# Mutating a nanobody against a bacterial YopX domain protein

The target is a bacterial YopX protein domain-containing protein, and the sequence used here may represent just one domain of it. The site examined spans strands, adjoining loops and a helical stretch, with a mixture of charged and aromatic side chains.

Target sequence: MGKKWPTNENIHIGGIFKETFRDECGSSCAFYQVVGKRAKTLVELRPIRGEDFVDETCNLGLGQVLVRPLPGQFFEDAEIITVGVCTPSAIDGRNWLHGRGEDSWRCFSEMRDGEIAHLSGYDGFYAIDKLKKEGKLPS

Starting nanobody (VHH, 116 residues): EVQLVESGGGLVQAGGSLGLSCSASGLISSINSMGWYRQAPGKQREFVARIYSGGTAYYADTVKGRFTISRDNAKNTVYLQMNSLKPEDTAVYYCSSRYLGPIQYWGQGTLVTVSS

Folding the sequences together gives this model.
Amino acid sequence: MGKKWPTNENIHIGGIFKETFRDECGSSCAFYQVVGKRAKTLVELRPIRGEDFVDETCNLGLGQVLVRPLPGQFFEDAEIITVGVCTPSAIDGRNWLHGRGEDSWRCFSEMRDGEIAHLSGYDGFYAIDKLKKEGKLPS
Amino acid sequence: EVQLVESGGGLVQAGGSLGLSCSASGLISSINSMGWYRQAPGKQREFVARIYSGGTAYYADTVKGRFTISRDNAKNTVYLQMNSLKPEDTAVYYCSSRYLGPIQYWGQGTLVTVSS
């Protein structure tokens, strides 16, 4: 009987994954970069920074902001997270990862080259205010 | 990990004021915002206020103009000043912090009772 458990074979060092979060303050996400692989089935992630920006598709009144991951730009004190591998999406082959133990509810989806994530709500309004203070949007 | 400890709850008459505080410890460099939620008996937990690391604050409509959230960065402490309190503000108040992604840390809660 052939093995059915997914392996980390197709997960690449330096690959980017995102985790999405929604609450009463809006939608947000976090980015992670693969820094290691273990035991054929495990992947090590480190959180990385993202860059907020806007374009003509953003409804600023709803706090909509675009976010791109910044490879190699790790948070100073962030812990490495060891995660498992899911069976890739049957629709488009996208890899995804899952938390372990008490964190088994957490899911991490692969980001492809050039893929952009989104913020909305209060997290987006905060990002818009920060962009204005940085001179990247008109006051 | 982040640990949160609330203090300042108690009994106060309607129209009065009360200040809450919440101290954060642990791996606090990754926290991007801190806030307050409350839960009255028989009701869902609701958002009260949130302050981001840069000092920008947001409030629920039901408390805007009466409550003020502030942060002392040196002490890693957030404060909620509650003025013009109403019996409807009676609830357990929870401090929260938002860490990267969907991970939120919660304090144990502190009871605020507003008597008429």

All structures and binding effects below are computed estimates that only experiments could confirm. Residues are numbered sequentially along each chain, without an antibody numbering scheme, and mutations always refer to the nanobody. Each variant was compared with the parent sequence, meaning the best design up to that point. The starting nanobody had no reliably placed binding pose.

## G101N

Gly101 in CDR3 had no assignable contacts in the starting model. Replacing it with asparagine was predicted to leave binding essentially unchanged. The nanobody still lacked a dependable pose, and the parent sequence was retained.

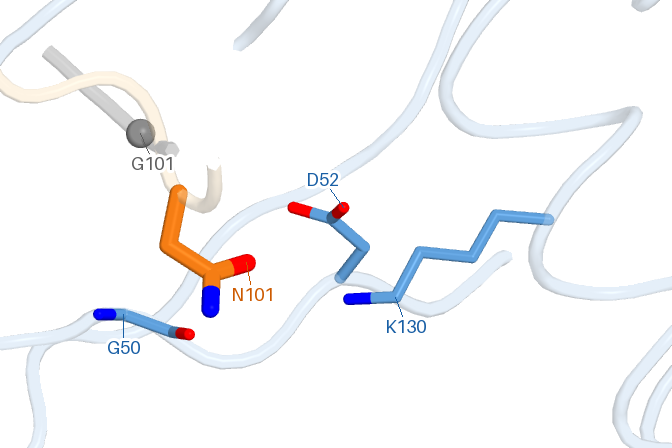
G101N near target Gly50, Asp52 and Lys130, with the old side chain gray, the new one orange and target residues blue. Each close-up shows one of several predicted models, with close polar atoms joined by dashes; the text follows the consensus of the predictions, so the two can differ.

## S30I + L100R + I103P

This variant changed Ser30 in CDR1 and Leu100 and Ile103 in CDR3, none of which had defined partners. The combination was predicted to strengthen binding and became the parent sequence.

A defined pose emerged. Ile30 rested against target Phe75, Arg100 formed a salt bridge with target Asp52 while touching target Leu119, and Pro103 met target Arg106. Arginine can pair a charged tip with a partly nonpolar stem, and proline may have stiffened the loop, but this comparison could not divide the credit.

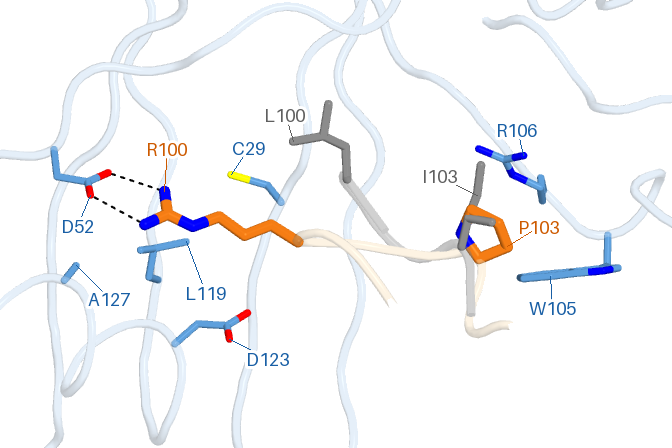
L100R and I103P with target Asp52, Arg106 and Leu119.

## G101N with Arg100 in place

In the new parent sequence, the backbone of Gly101 hydrogen-bonded to target Ser28. Asparagine here was computed to be unfavorable and was discarded. The pose became uncertain, perhaps because the loop needed glycine's small size or backbone freedom to approach the target strand.

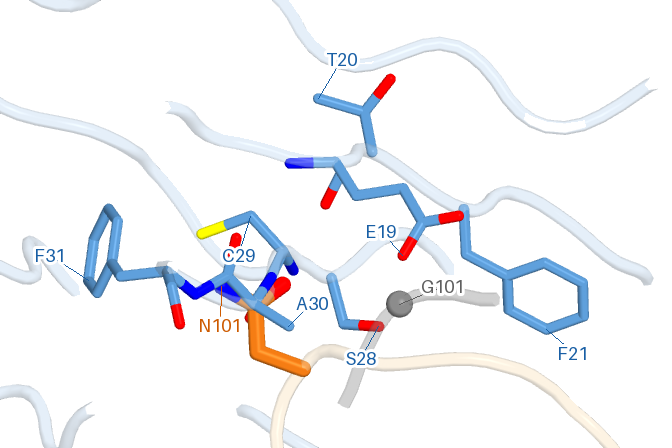
G101N overlaid on the parent pose beside target Ser28, Cys29 and Ala30.

## S29N

Ser29 in CDR1 only grazed target Phe75 and Asp77. Asparagine made no appreciable difference to predicted binding, so serine stayed. Asn29 brushed target Glu76 and Asp77, while nanobody Leu27 lost contact with target Ala78. This edge of the interface apparently contributed little.

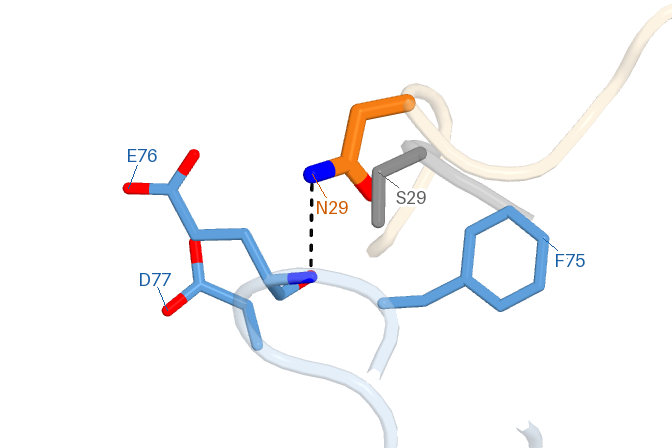
S29N near target Phe75, Glu76 and Asp77.

## Y99L + P102R

In CDR3, Tyr99 lay against target Phe75, and Pro102 nestled among target Glu19, Phe21 and Trp105. Changing both was predicted to weaken binding, and the parent sequence stood.

Leu99 found no stable partner, and Arg102 sat near target Arg106, where like charges could repel. Nanobody Leu27 and Ile30 also lost their contacts. Nanobody Arg98 gained a salt bridge to target Asp23, which apparently did not compensate.

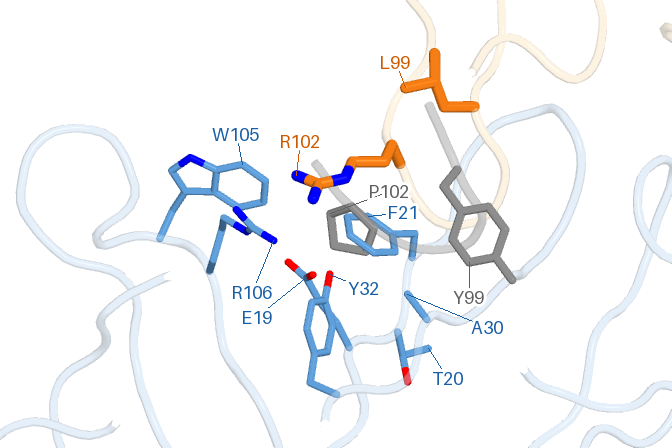
Y99L and P102R with target Phe21, Trp105 and Arg106.

## R100L

Arg100 paired with target Asp52 and leaned on target Leu119. Restoring the original leucine was computed to be unfavorable, so arginine remained.

The pose was no longer reliable, even with Ile30 and Pro103 present. This single reversion showed that Arg100 mattered in the model, probably because leucine could offer nonpolar contact but no salt bridge.

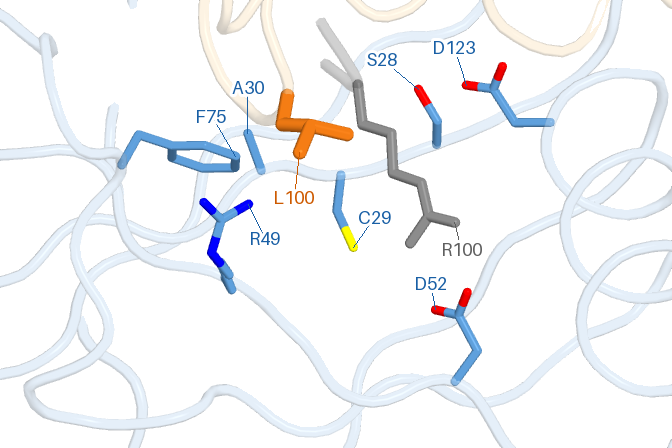
R100L overlaid on the parent pose near target Ser28 and Asp52.

## Y99F + P102G

This pair removed the hydroxyl of Tyr99, which contacted target Phe75, and the ring of Pro102, which contacted target Glu19, Phe21 and Trp105. It was predicted to weaken binding and was dropped.

Phe99 lay against target Ala30 instead, and Gly102 scarcely reached target Phe21. Lost packing and a looser loop were plausible causes, although neither mutation was tested alone.

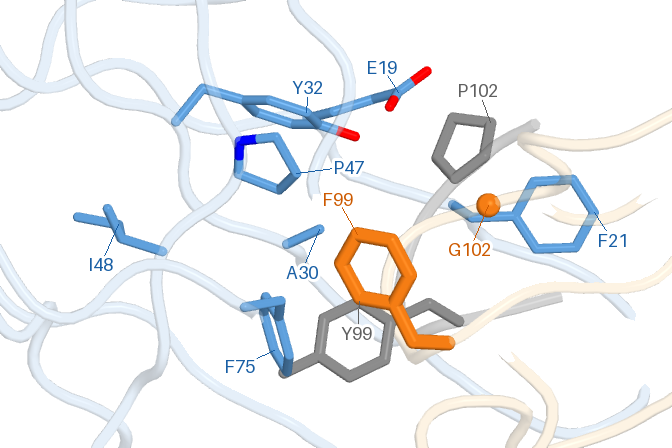
Y99F and P102G with target Phe21, Ala30 and Phe75.

## Y52R + G101S

Tyr52 in CDR2 lay along target Tyr122, Asp123 and Tyr126, hydrogen-bonding to both the side chain and backbone of that aspartate. Gly101 made the backbone bond to target Ser28. The double mutation was computed to be strongly unfavorable and was not kept.

No dependable pose remained. Arginine might seem suited to a nearby aspartate, but it may have been a poor substitute for the aromatic ring. Serine could also have disturbed CDR3.

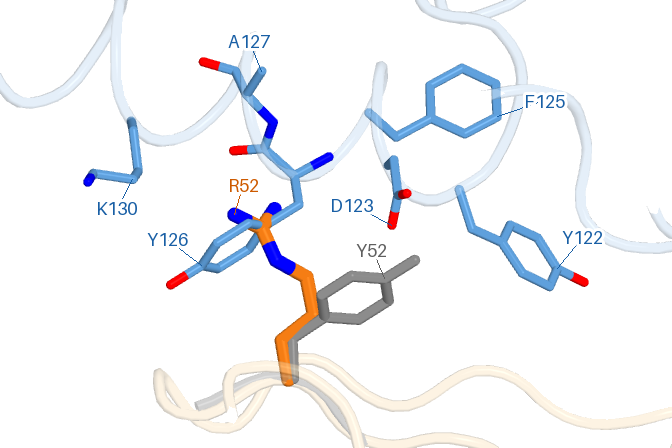
Y52R overlaid on the parent pose beside target Tyr122, Asp123 and Tyr126.

## Y58V + P102K

Tyr58 in CDR2 contacted target Tyr122, while Pro102 occupied the patch around target Phe21 and Trp105. Their replacement was predicted to weaken binding, leaving the parent sequence unchanged.

The nanobody shifted. Val58 touched target Glu24, Cys25 and Tyr122, and Lys102 met target Phe75 and formed a salt bridge with target Asp77. Nanobody Arg45, Phe47 and Thr56 gained contacts, but Leu27, Ile30 and Tyr99 lost theirs. The new interactions seemingly did not make up for the arrangement they displaced.

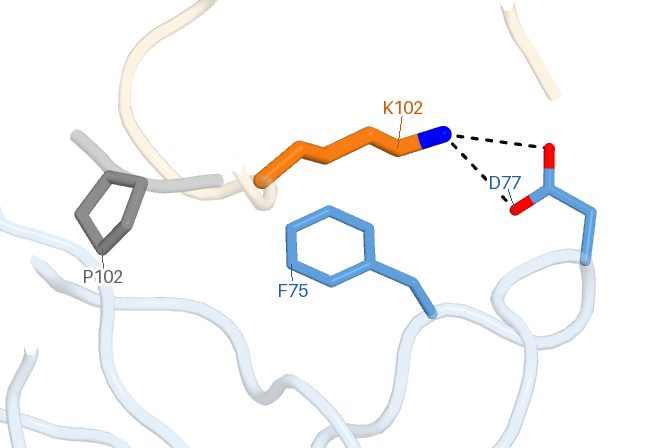
P102K with target Phe75 and Asp77.

## I30P + Y52N + R98V

Ile30 touched target Phe75, Tyr52 lay on the target helix, and Arg98 in CDR3 contacted target Phe21 and paired with target Asp123. Mutating all three was predicted to weaken binding sharply, and none was carried forward.

The model could no longer place the nanobody with confidence. Removing both partners of target Asp123 was one likely cause, though proline might also have distorted CDR1.

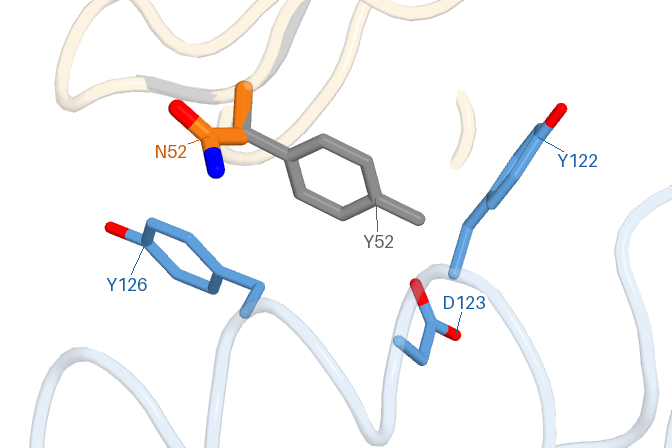
Y52N overlaid on the parent pose near target Tyr122, Asp123 and Tyr126.

## Y52R + R98H + Y99F

Tyr52 and Arg98 both engaged target Asp123, and Tyr99 contacted target Phe75. This triple mutation was computed to be highly unfavorable and was set aside.

The pose was again uncertain. Histidine is shorter than arginine and mostly uncharged at neutral pH, so it probably could not maintain the salt bridge. Every variant lacking Tyr52 fared much worse, but each also carried other mutations.

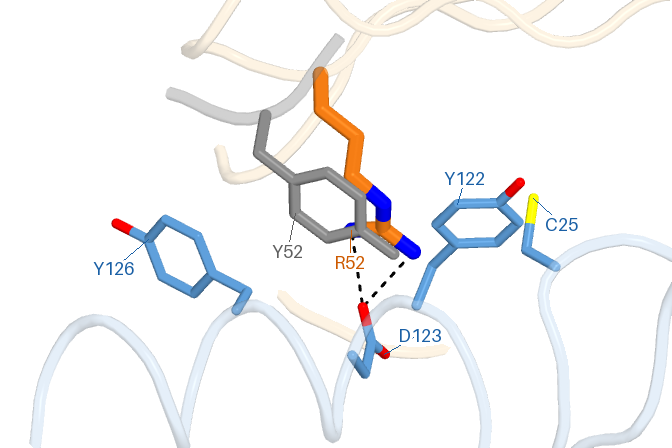
Y52R with target Cys25, Tyr122, Asp123 and Tyr126.

## I31D + R98K

Ile31 in CDR1 had no consistent target partner, whereas Arg98 touched target Phe21 and paired with target Asp123. The two mutations were predicted to strengthen binding, and this variant became the parent sequence.

Asp31 formed a salt bridge with target Lys130. Lys98 preserved the bridge to target Asp123 but gave up the contact with target Phe21, and nanobody Leu27 left target Ala78. Adding one charge pair while keeping another plausibly explained the gain, though the individual effects were not separated.

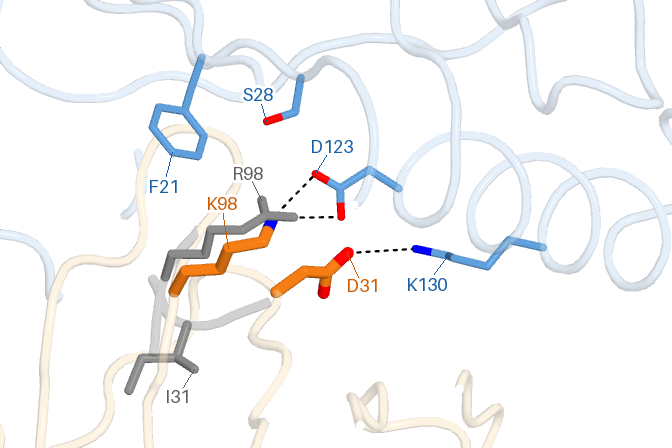
I31D and R98K with target Phe21, Asp123 and Lys130.

## G101N with Asp31 and Lys98 in place

Gly101 still hydrogen-bonded through its backbone to target Ser28. In this background, asparagine was predicted to weaken binding greatly, so glycine was retained.

The pose shifted, leaving Asn101 only in faint contact with target Ala30. Nanobody Pro102 lost target Glu19, while nanobody Tyr37 and Arg50 reached target Asp23 and Cys25, respectively. G101N had probably looked neutral at the outset because there was no settled interface to disrupt.

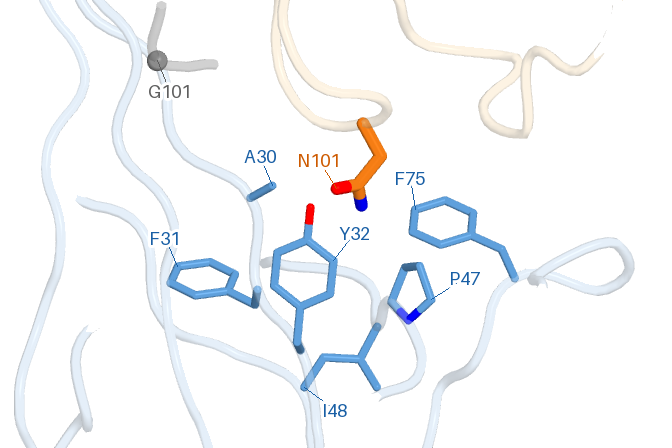
G101N with target Ala30, Tyr32 and Phe75.

## Y58T + R100L

Tyr58 rested on target Tyr122, and Arg100 engaged target Asp52 and Leu119. Exchanging both was computed to be very unfavorable, and the parent sequence was kept.

No reliable pose survived. This agreed with the earlier R100L reversion, making the lost salt bridge a likely contributor, while the effect of Y58T remained unresolved.

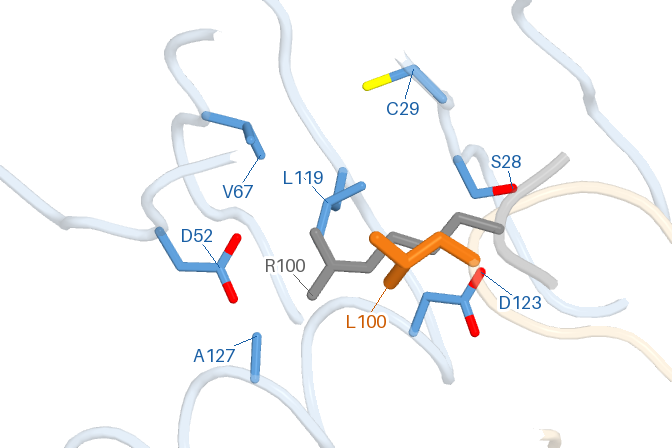
R100L overlaid on the parent pose near target Ser28, Asp52 and Leu119.

## G54Y

Gly54 in CDR2 only skimmed target Tyr126. Introducing tyrosine was predicted to strengthen binding, and the mutation was adopted.

Tyr54 lay along target Tyr126, Asp129, Lys130 and Lys133. Nanobody Arg50, Thr56 and Tyr58 also gained contacts with target Cys25, Tyr122 and Glu24, respectively. The ring probably covered unused helix surface, including the nonpolar stems of the lysines, and may have helped seat the rest of CDR2.

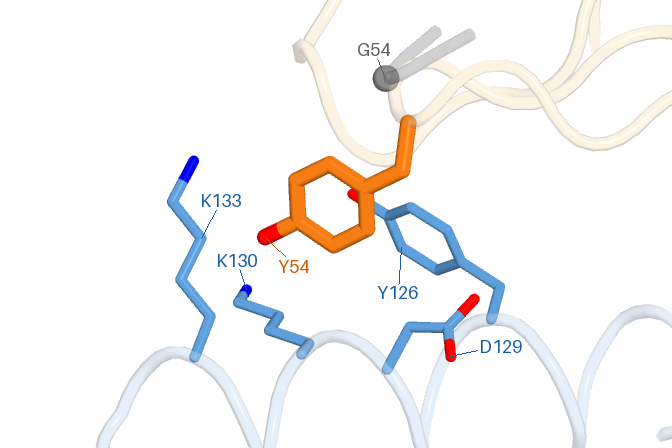
G54Y with target Tyr126, Asp129, Lys130 and Lys133.

## The resulting design

The best design overall carried S30I + I31D + G54Y + R98K + L100R + I103P. It was predicted to bind far more strongly than the starting nanobody, with moderate confidence in the modelled interface.

Final sequence: EVQLVESGGGLVQAGGSLGLSCSASGLISIDNSMGWYRQAPGKQREFVARIYSYGTAYYADTVKGRFTISRDNAKNTVYLQMNSLKPEDTAVYYCSSKYRGPPQYWGQGTLVTVSS

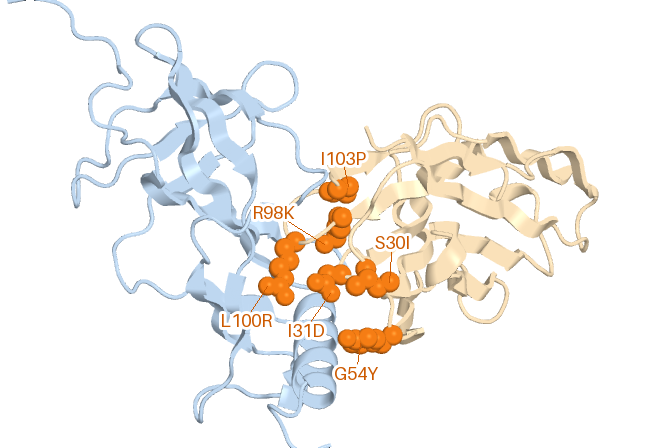
The final complex, with the target pale blue, the nanobody pale orange and side chains that differ from the start as orange spheres.

## What the predictions favor at this site

On the target helix, the predictions favor aromatic side chains from CDR2. Nanobody Tyr52 covered target Tyr122, Asp123 and Tyr126, and Tyr54 extended that coverage toward target Lys133. Nanobody Phe47 and Tyr58 contacted the neighboring loop at target Glu24 and Cys25.

They also favor matched charges: arginine at nanobody position 100 for target Asp52, a positive residue at 98 for target Asp123, and aspartate at 31 for target Lys130. In the final model, nanobody Lys98 also paired with target Asp23.

Along the strands, the favored CDR3 kept Gly101 beside target Ser28, Pro102 against target Phe21 and Trp105, and Pro103 on target Phe21, with Tyr99 reaching the loop residue Phe75 of the target.

Once the pose was established, single mutations argued against leucine at nanobody position 100 and asparagine at 101. Combined mutations suggested, less directly, avoiding replacement of Tyr52 or Pro102 and loss of the positive charge at 98.